# Nanobody substitutions at a helical surface of archaemetzincin

The target is archaemetzincin from Thermococcus kodakarensis. Its site is a largely helical surface with an adjoining loop, and the binder is a 123-residue nanobody.

Target sequence: MRVILIVPIGYIPEWLIKDVAEFVDSYYSRRGVSVKAGDSLSESLFLSAYHPFRRQFLGGAFLPTLSEIGRRAGALATVGITKVDLYEKGMNFVFGVASEKLRSAVVSIHRLRPEFYGRPSNDELLIERTVKEVMHELGHVFGLSHCPNVRCVMHFSNSVDDTDIKLPYYCPNCERKLLRNLEVVL

Starting nanobody: QVQLQESGGGLVQPGGSLRLSCAASGFISSTAALNWVRQAPGEGREWVSSIEWAIGETYYADSVKGRFTIARDNVKNTLYLLMDSLKSDDTAVYYCARTYFFSGGRLERIKSWGQGTQVTVSS

Here is the predicted structure of the unmutated complex.
């Protein structure tokens, strides 16, 4: 069975990685792909991606390293989880970035945490938001585009409010495309 | 925080039926599962059934498959357990319980419990 790796970058609570990997595995394992936590990577590997005036990291710069980790492990795809804030060209921030070609993605919990918005910590909400973002980026890794259905996990999130509205599941149309694309790579 | 309150327990003869309800107050996340767990006299707790709240996918312990049906009403925020073909072995306190997501019936994953409702199957 092919595997997707969920890789912590820097300090990420073990309970978060465990719960996120378990949820994503419950979906993908029924479709022939297991999901497992991988070994943690040091944040120092990505220091060249840091933009000091933004105080953010360029999200795309994480992907080559994550892709190499996946290749060495024989993984189908690799998703990094970081606590640092991410940007991409032309955007103030992003929750994550994916590459279909590199079979890799990175997700930041920085702006998924309730504390970022001045709210009390909430582990369940953090798990829910992180699950949705991981499912979203994996959709991109396997060839899905953004979806106009606001309840589909592939819907584009301009803010965490959009993330909170959508479900952690692909809509029927996106799921059919996902399954077709998985047949090709498996 | 989600609060859970069970109702609908009682005394029933073997072969009879009961419908349990669990009223949930508060927000139920889109990843959450709601669960029925029972505890017979002098026994440990036993997972009975789960439903993934947002999508309605259902799961059952082998001991109750074909006899029990779990359901939910998202508008009323209520979980149900329809129990048919009841046996004396089904005598227990039945608890409604919440997990952050379905975890294969593992009880250590439960985040909140109801107070329980007694079901007694006796001739």
């Amino acid at each position: 069975m092919r595997v997707i790796l969920i890789v912590p970058i820097g300090y990420i609570p073990e309970w978060l990685i465990k719960d996120v990997a378990e949820f994503v595995d419950s979906y993908y394992s029924r479709r022939g792909v297991s999901v497992k936590a991988g070994d943690s990577l040091s944040e120092s590997l990505f220091l060249s991606a840091y933009h000091p005036f933004r105080r953010q990291f360029l999200g795309g710069a994480f992907l080559p390293t994550l892709s190499e980790i996946g290749r060495r492990a024989g993984a189908l795809a690799t998703v990094g989880i970081t606590k640092v804030d991410l940007y991409e060209k032309g955007m103030n921030f992003v929750f994550g970035v994916a590459s279909e070609k590199l079979r890799s993605a990175v997700v930041s919990i920085h702006r998924l945490r309730p504390e970022f918005y001045g709210r009390p910590s909430n582990d369940e909400l953090l798990i829910e938001r992180t699950v949705k973002e991981v499912m979203h980026e994996l959709g991109h890794v396997f060839g899905l585009s953004h979806c106009p259905n606001v309840r589909c996990v592939m819907h584009f999130s301009n803010s965490v409010d959009d993330t909170d509205i959508k479900l952690p599941y692909y809509c029927p149309n996106c799921e059919r495309k996902l399954l077709r694309n998985l047949e090709v790579v498996l | 925080q989600v609060q859970l309150q069970e109702s609908g327990g009682g005394l029933v003869q073997p072969g009879g039926s009961l419908r349990l309800s669990c009223a949930a107050s508060g927000f139920i996340s889109s990843t959450a599962a709601l669960n029925w767990v029972r505890q017979a006299p002098g026994e440990g707790r036993e997972w009975v059934s789960s439903i993934e709240w947002a999508i309605g996918e259902t799961y059952y312990a082998d001991s109750v498959k074909g006899r029990f049906t779990i359901a939910r009403d998202n508008v009323k925020n209520t979980l149900y357990l329809l129990m048919d073909s009841l046996k004396s072995d089904d005598t227990a306190v039945y608890y409604c319980a919440r997990t952050y997501f379905f975890s294969g019936g593992r009880l250590e994953r439960i985040k909140s419990w109801g107070q329980g409702t007694q079901v007694t199957v006796s001739s």

The site combines nonpolar target residues (Phe23, Ile127, Val131, Leu167, Pro168) with acidic ones (Asp19, Glu22, Glu124, Glu128), alongside Lys18, Ser26, Arg30 and Tyr169. Numbering is sequential along each chain and follows no antibody scheme.

All structures are computed, and each change in binding reflects a model's assessment of the interface rather than a measurement. Each variant is compared with the template, the best design so far, which is replaced only when a variant improves on it.

## 1. Y59Q/F101R

The predicted effect of Y59Q/F101R on affinity is detrimental. Binder Phe101 lies against target Asp19, Glu22 and Phe23; arginine gives up the Asp19 contact and pairs with Glu22. Salt bridges from binder Arg106 to Glu22 and Arg109 to Asp19 disappear, suggesting competition among the arginines. Position 59 remains peripheral.

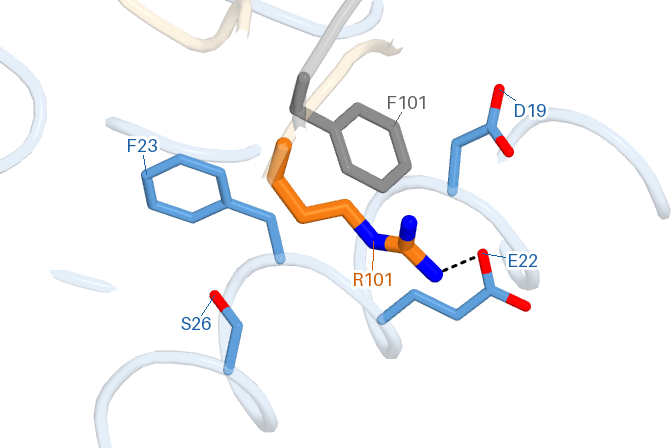
F101R beside target Asp19, Glu22 and Phe23, with the old side chain gray, the new one orange and target residues blue. Dashes in these pictures mark polar contacts in a single prediction; only those that persist from model to model count as bonds in the text.

## 2. S29G/F101Y/R106K

Under S29G/F101Y/R106K, interaction with the target is predicted to be disfavoured. Binder Tyr101 adds hydrogen bonds to target Asp19 and Glu22, and Lys106 preserves the Glu22 salt bridge. However, Gly29 loses packing against target Glu124, and binder Ser30 no longer hydrogen-bonds to Glu128, so a loosened CDR1 may outweigh the gains.

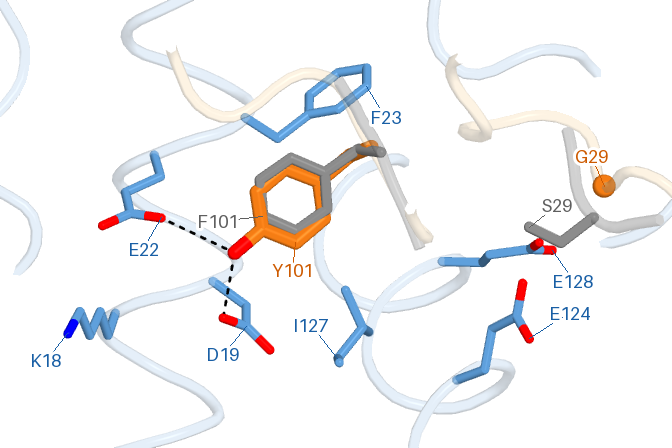
F101Y and S29G with target Asp19, Glu22, Phe23, Glu124 and Glu128.

## 3. Y100R/S103L

Modelled affinity for Y100R/S103L shows no real departure from the template. Binder Arg100 retains tyrosine's packing against target Glu124 and Ile127 and adds salt bridges to Asp19 and Glu124. Binder Arg106 loses its bridge to Glu22, possibly cancelling the benefit, while Leu103, like serine, only grazes that residue.

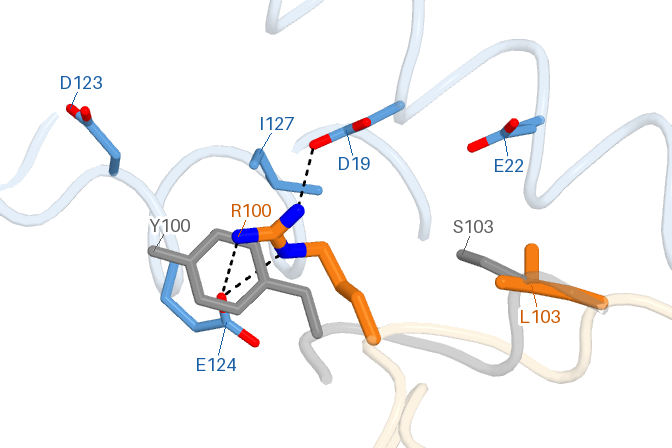
Y100R and S103L with target Asp19, Glu22, Glu124 and Ile127.

## 4. T31I/Y100R

After T31I/Y100R, predicted affinity is about the same. Binder Ile31 meets the same target residues as threonine: Phe23, Glu128 and Pro168. Arg100 again bridges to target Asp19 and Glu124, but links from binder Glu52 to Tyr169 and Arg106 to Glu22 lapse, an apparently even exchange.

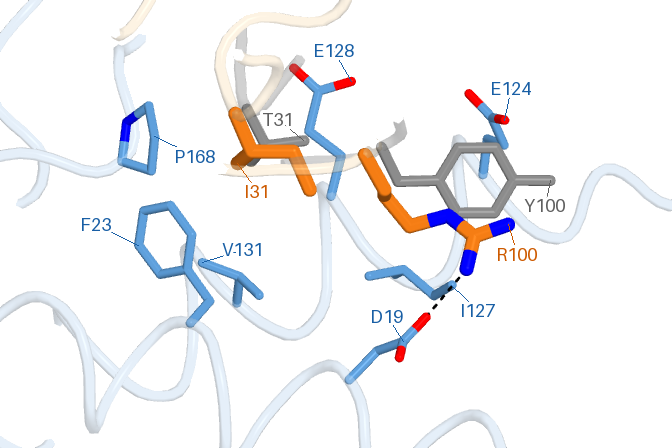
T31I and Y100R with target Asp19, Phe23, Glu124, Glu128 and Pro168.

## 5. E52A/Y100R

The expected effect of E52A/Y100R on affinity is detrimental. Alanine removes the hydrogen bond from binder Glu52, in CDR2, to target Tyr169. Arg100 pairs with target Asp19 but leaves Glu124, and binder Ser30 loses its bonds to Glu128. The polar losses plausibly explain the decline.

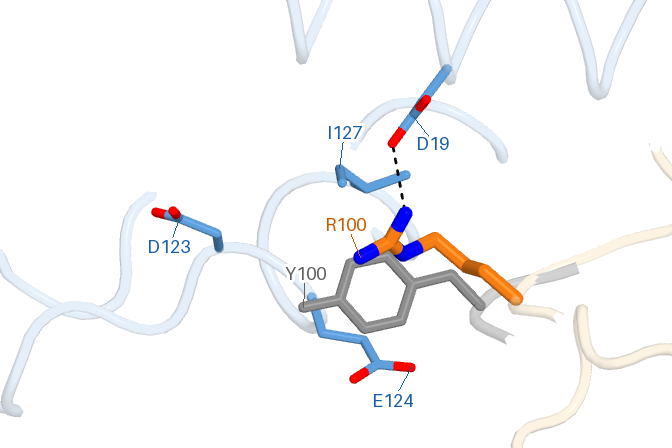
Y100R with target Asp19, Glu124 and Ile127.

## 6. S30E/E57W/F101E

Under S30E/E57W/F101E, binding is predicted to be strongly disfavoured. The nanobody cannot be placed reliably, so its new contacts are unknown. In the template, binder Ser30 faces target Glu128 and Phe101 faces Asp19 and Glu22, making repulsion of the introduced glutamates a reasonable inference.

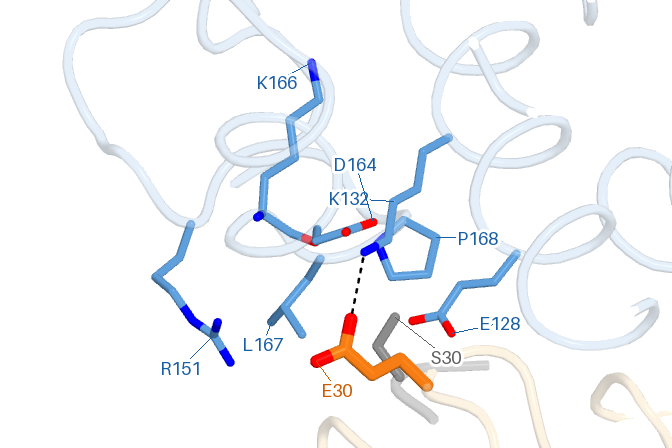
S30E with target Glu128, Lys132, Leu167 and Pro168.

## 7. S30W/F101K

Computed affinity for S30W/F101K shows a large decline from the template. The binding geometry is again uncertain. Tryptophan may be too bulky where binder Ser30 hydrogen-bonds to target Glu128, although lysine also removes the aromatic ring that rests against target Phe23.

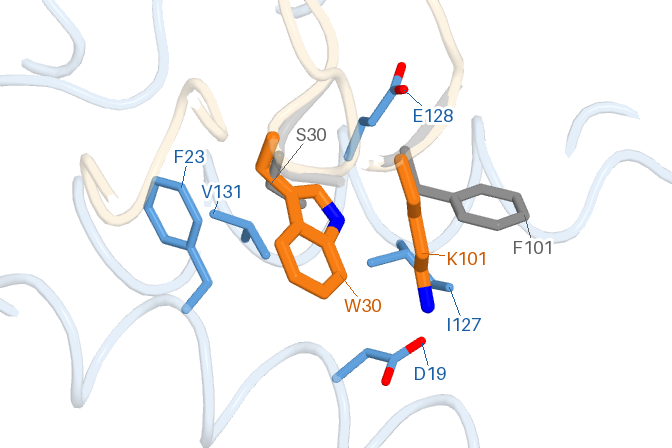
S30W and F101K with target Asp19, Phe23 and Glu128, the old binder superimposed on the new pose.

## 8. T31I/R98Y/R106N

After T31I/R98Y/R106N, modelled affinity is essentially unchanged. Binder Ile31 keeps threonine's partners, Tyr98 replaces a salt bridge to target Glu124 with hydrogen bonding and packing, and Asn106 largely withdraws from Glu22. New contacts from binder Ile28 and Ser103 may compensate for the missing charge pairs.

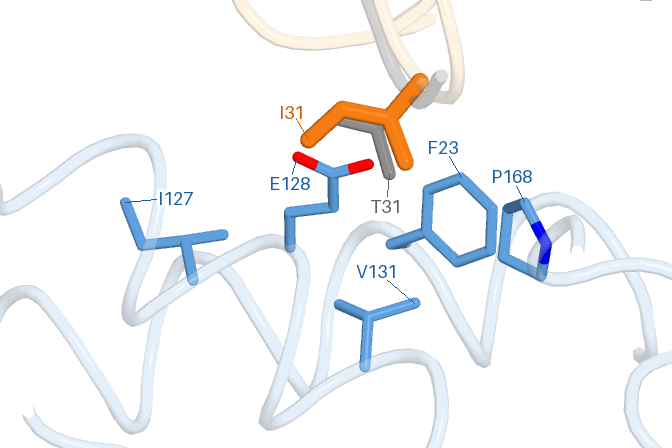
T31I with target Phe23, Ile127, Glu128, Val131 and Pro168.

## 9. S30R/F101W

The predicted effect of S30R/F101W on affinity is strongly detrimental. The binder's new arginine reaches the backbone of target Asp164, but forfeits serine's hydrogen bonds to Glu128 and approaches the positive charges of target Lys132 and Arg151. Trp101 keeps phenylalanine's partners, making position 30 the likelier cause.

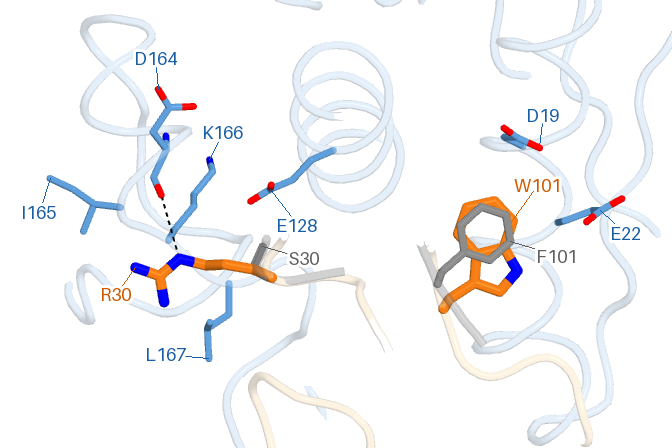
S30R and F101W with target Asp19, Glu22, Glu128, Asp164 and Leu167.

## 10. F101M/S103N

Under F101M/S103N, interaction with the target is expected to be largely unaffected. Binder Met101 covers target Asp19, Glu22 and Phe23 as phenylalanine does, suggesting that an aromatic ring is dispensable here. Asn103 gives up only a marginal contact with target Glu22.

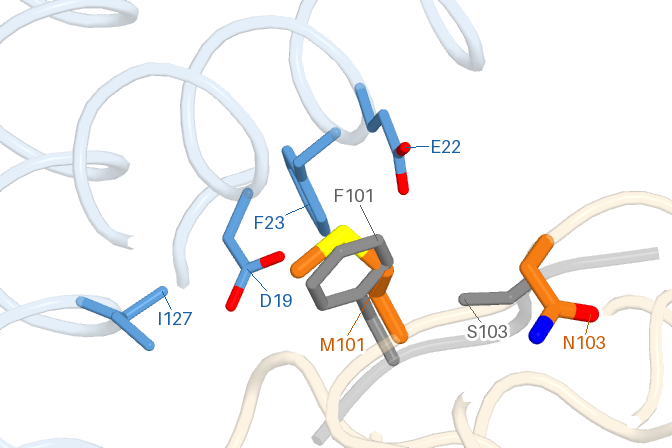
F101M and S103N with target Asp19, Glu22 and Phe23.

## 11. T31I/F101V

Modelled affinity for T31I/F101V shows an improvement over the template. Binder Ile31 extends threonine's contacts to target Ile127 and Val131, matching a nonpolar side chain to a nonpolar patch. The smaller Val101 retains target Asp19 and Phe23 but releases Glu22.

Earlier variants containing T31I are neutral and lack this extra reach, so valine may let isoleucine seat more fully. Both substitutions are carried forward.

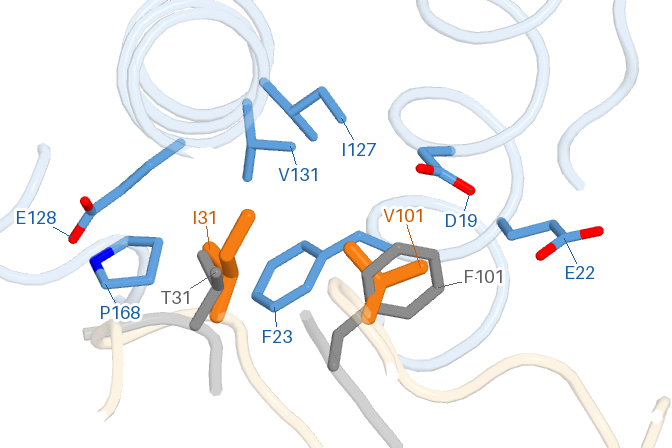
T31I and F101V with target Asp19, Phe23, Ile127, Val131 and Pro168.

## 12. S29K/I31V/V101N

After S29K/I31V/V101N, predicted affinity is about that of the new template. Binder Lys29 leaves target Glu124, and the shorter Val31 loses Ile127 and Pro168. Asn101 hydrogen-bonds to target Tyr169 and the Phe23 backbone, which may offset the reduced packing.

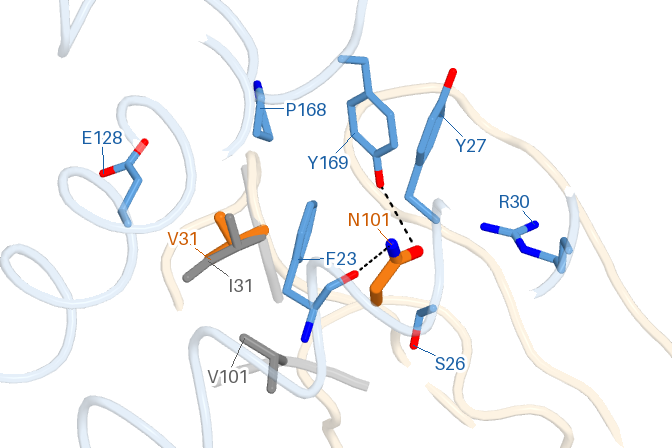
I31V and V101N with target Phe23, Ser26, Glu128 and Tyr169.

## 13. E52H/R98K

The computed effect of E52H/R98K on affinity is detrimental. In this template, binder Glu52 forms a salt bridge with target Arg30 and a hydrogen bond to Tyr169. Histidine keeps neither, and binder Tyr59 also loses its bond to Arg30. Lys98 still pairs with target Glu124, pointing to the missing carboxylate as the probable cause.

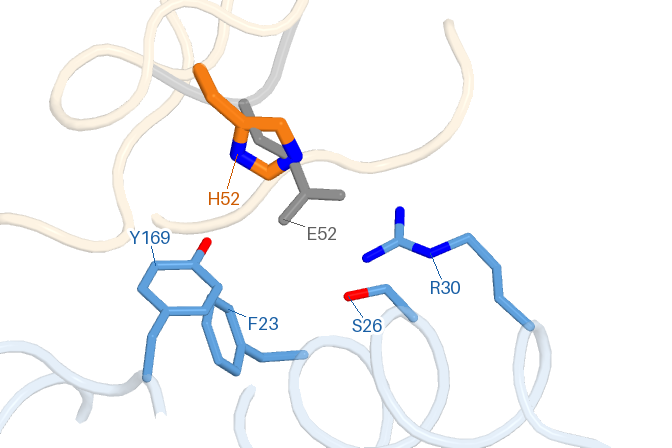
E52H with target Ser26, Arg30 and Tyr169.

## 14. S29K/S30I

Under S29K/S30I, binding is predicted to be strongly disfavoured. No dependable arrangement of the complex emerges. Because S29K is tolerated in variant 12, suspicion falls on binder Ile30, whose branched side chain may not fit where serine meets target Glu128 and Pro168.

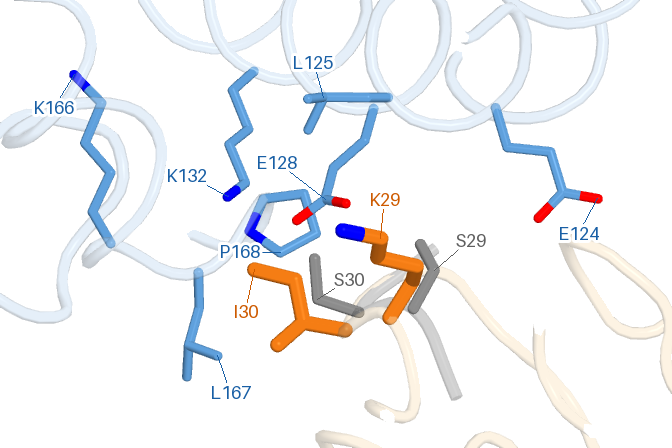
S30I and S29K with target Glu124, Glu128 and Pro168.

## 15. Y100L/E108S

Predicted affinity for Y100L/E108S improves on the template. Binder Leu100 preserves packing against target Glu124 and Ile127 with a smaller, aliphatic side chain, while position 108 has no lasting contact before or after. Binder Ser29 gains a hydrogen bond to target Glu128, and Val101 reaches Glu22.

A closer fit or reduced negative charge opposite an acidic site could each contribute. Both substitutions enter the template.

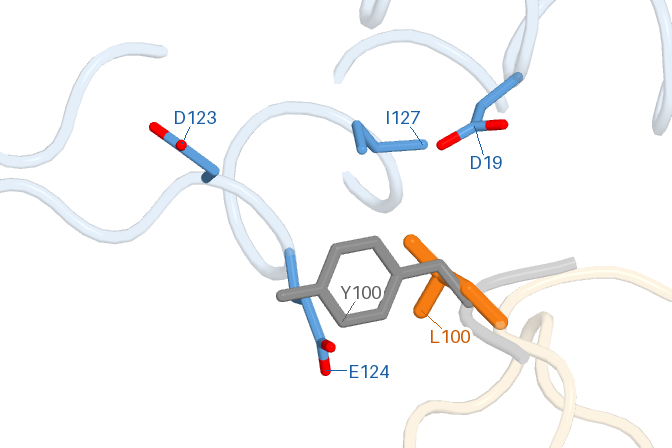
Y100L with target Asp19, Glu124 and Ile127.

## 16. S30A/I55G/E57Y

After S30A/I55G/E57Y, modelled affinity is slightly higher. Binder Ala30 stays against target Pro168 without serine's bonds to Glu128, and Gly55 gives up most contact with Tyr169. Tyr57 lies against target Arg30, which glutamate only skims. This packing may offset the losses, though the contacts do not clearly explain a net gain. All three substitutions are carried forward.

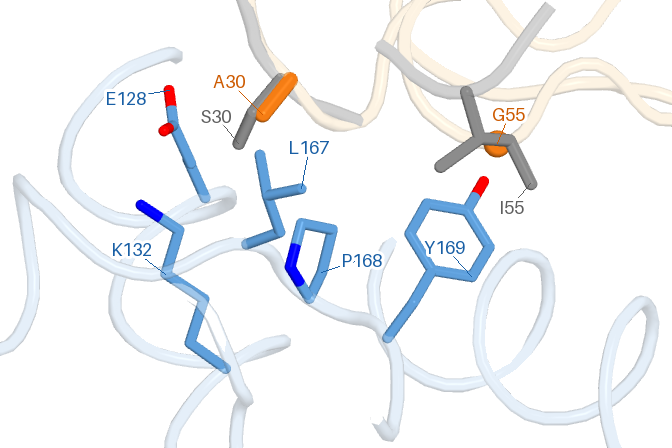
S30A and I55G with target Glu128, Pro168 and Tyr169.

## 17. Y57D/V101Y/R106N

The expected effect of Y57D/V101Y/R106N on affinity is detrimental. Binder Asp57 trades packing against target Arg30 for a salt bridge, and Tyr101 hydrogen-bonds to Asp19 and Glu22. Binder positions 103 and 106 both lose their bonds to Glu22. As in variant 2, tyrosine's added bonds seem insufficient to offset the accompanying changes.

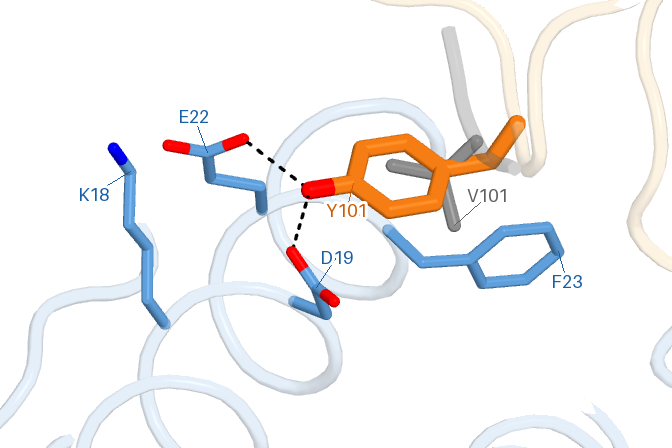
V101Y with target Lys18, Asp19, Glu22 and Phe23.

## 18. A30S/E52A/T99N

Under A30S/E52A/T99N, interaction with the target is predicted to be disfavoured. Binder Ser30 recovers its bonds to target Glu128, and position 99 stays out of steady contact. Ala52 loses the links to target Arg30 and Tyr169, and binder Tyr59 loses its Arg30 bond, again implicating the removal of Glu52.

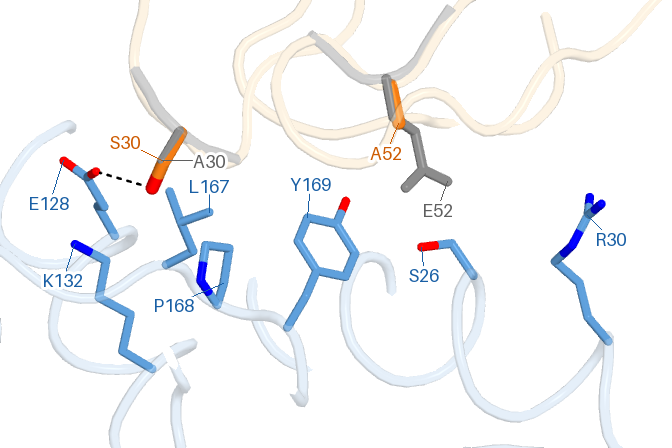
A30S and E52A with target Arg30, Glu128, Pro168 and Tyr169.

## Final design

The best design is variant 16, carrying S30A/T31I/I55G/E57Y/Y100L/F101V/E108S. It is predicted to bind far better than the starting nanobody, and its interface is modelled with confidence.

Final sequence: QVQLQESGGGLVQPGGSLRLSCAASGFISAIAALNWVRQAPGEGREWVSSIEWAGGYTYYADSVKGRFTIARDNVKNTLYLLMDSLKSDDTAVYYCARTLVFSGGRLSRIKSWGQGTQVTVSS

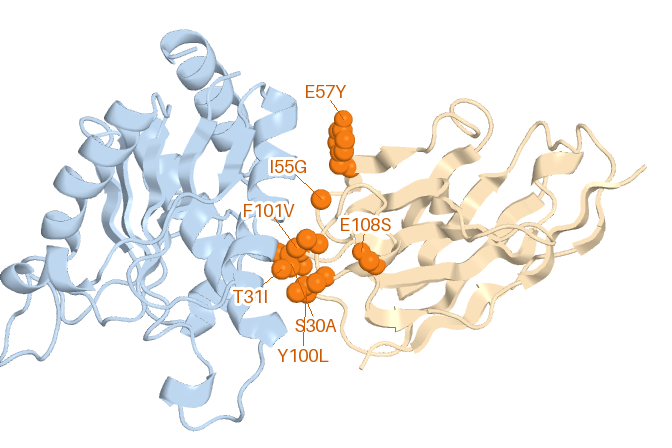
The whole final complex, with the target pale blue, the binder pale orange and side chains that differ from the start as orange spheres.

## What the target wants from a binder

The predictions favour an aliphatic centre: binder Ile31 against target Phe23, Ile127, Val131 and Pro168, with Leu100 on Ile127 and Val101 on Phe23. Because substitutions arrive in groups, these individual preferences remain inferences.

Around that centre, they favour binder Glu52 linking target Arg30 and Tyr169, with binder Tyr57 and Tyr59 also engaging Arg30. Binder Arg98, Arg106 and Arg109 complement target Glu124, Glu22 and Asp19, although the first two can be replaced in one context, and variants adding arginine at position 100 show no predicted gain.

Binder position 30 appears to need a small residue, alanine or serine, since every variant with something larger there falls sharply in predicted affinity. The predictions also argue against removing Glu52, and against charged residues, tyrosine or tryptophan at binder position 101.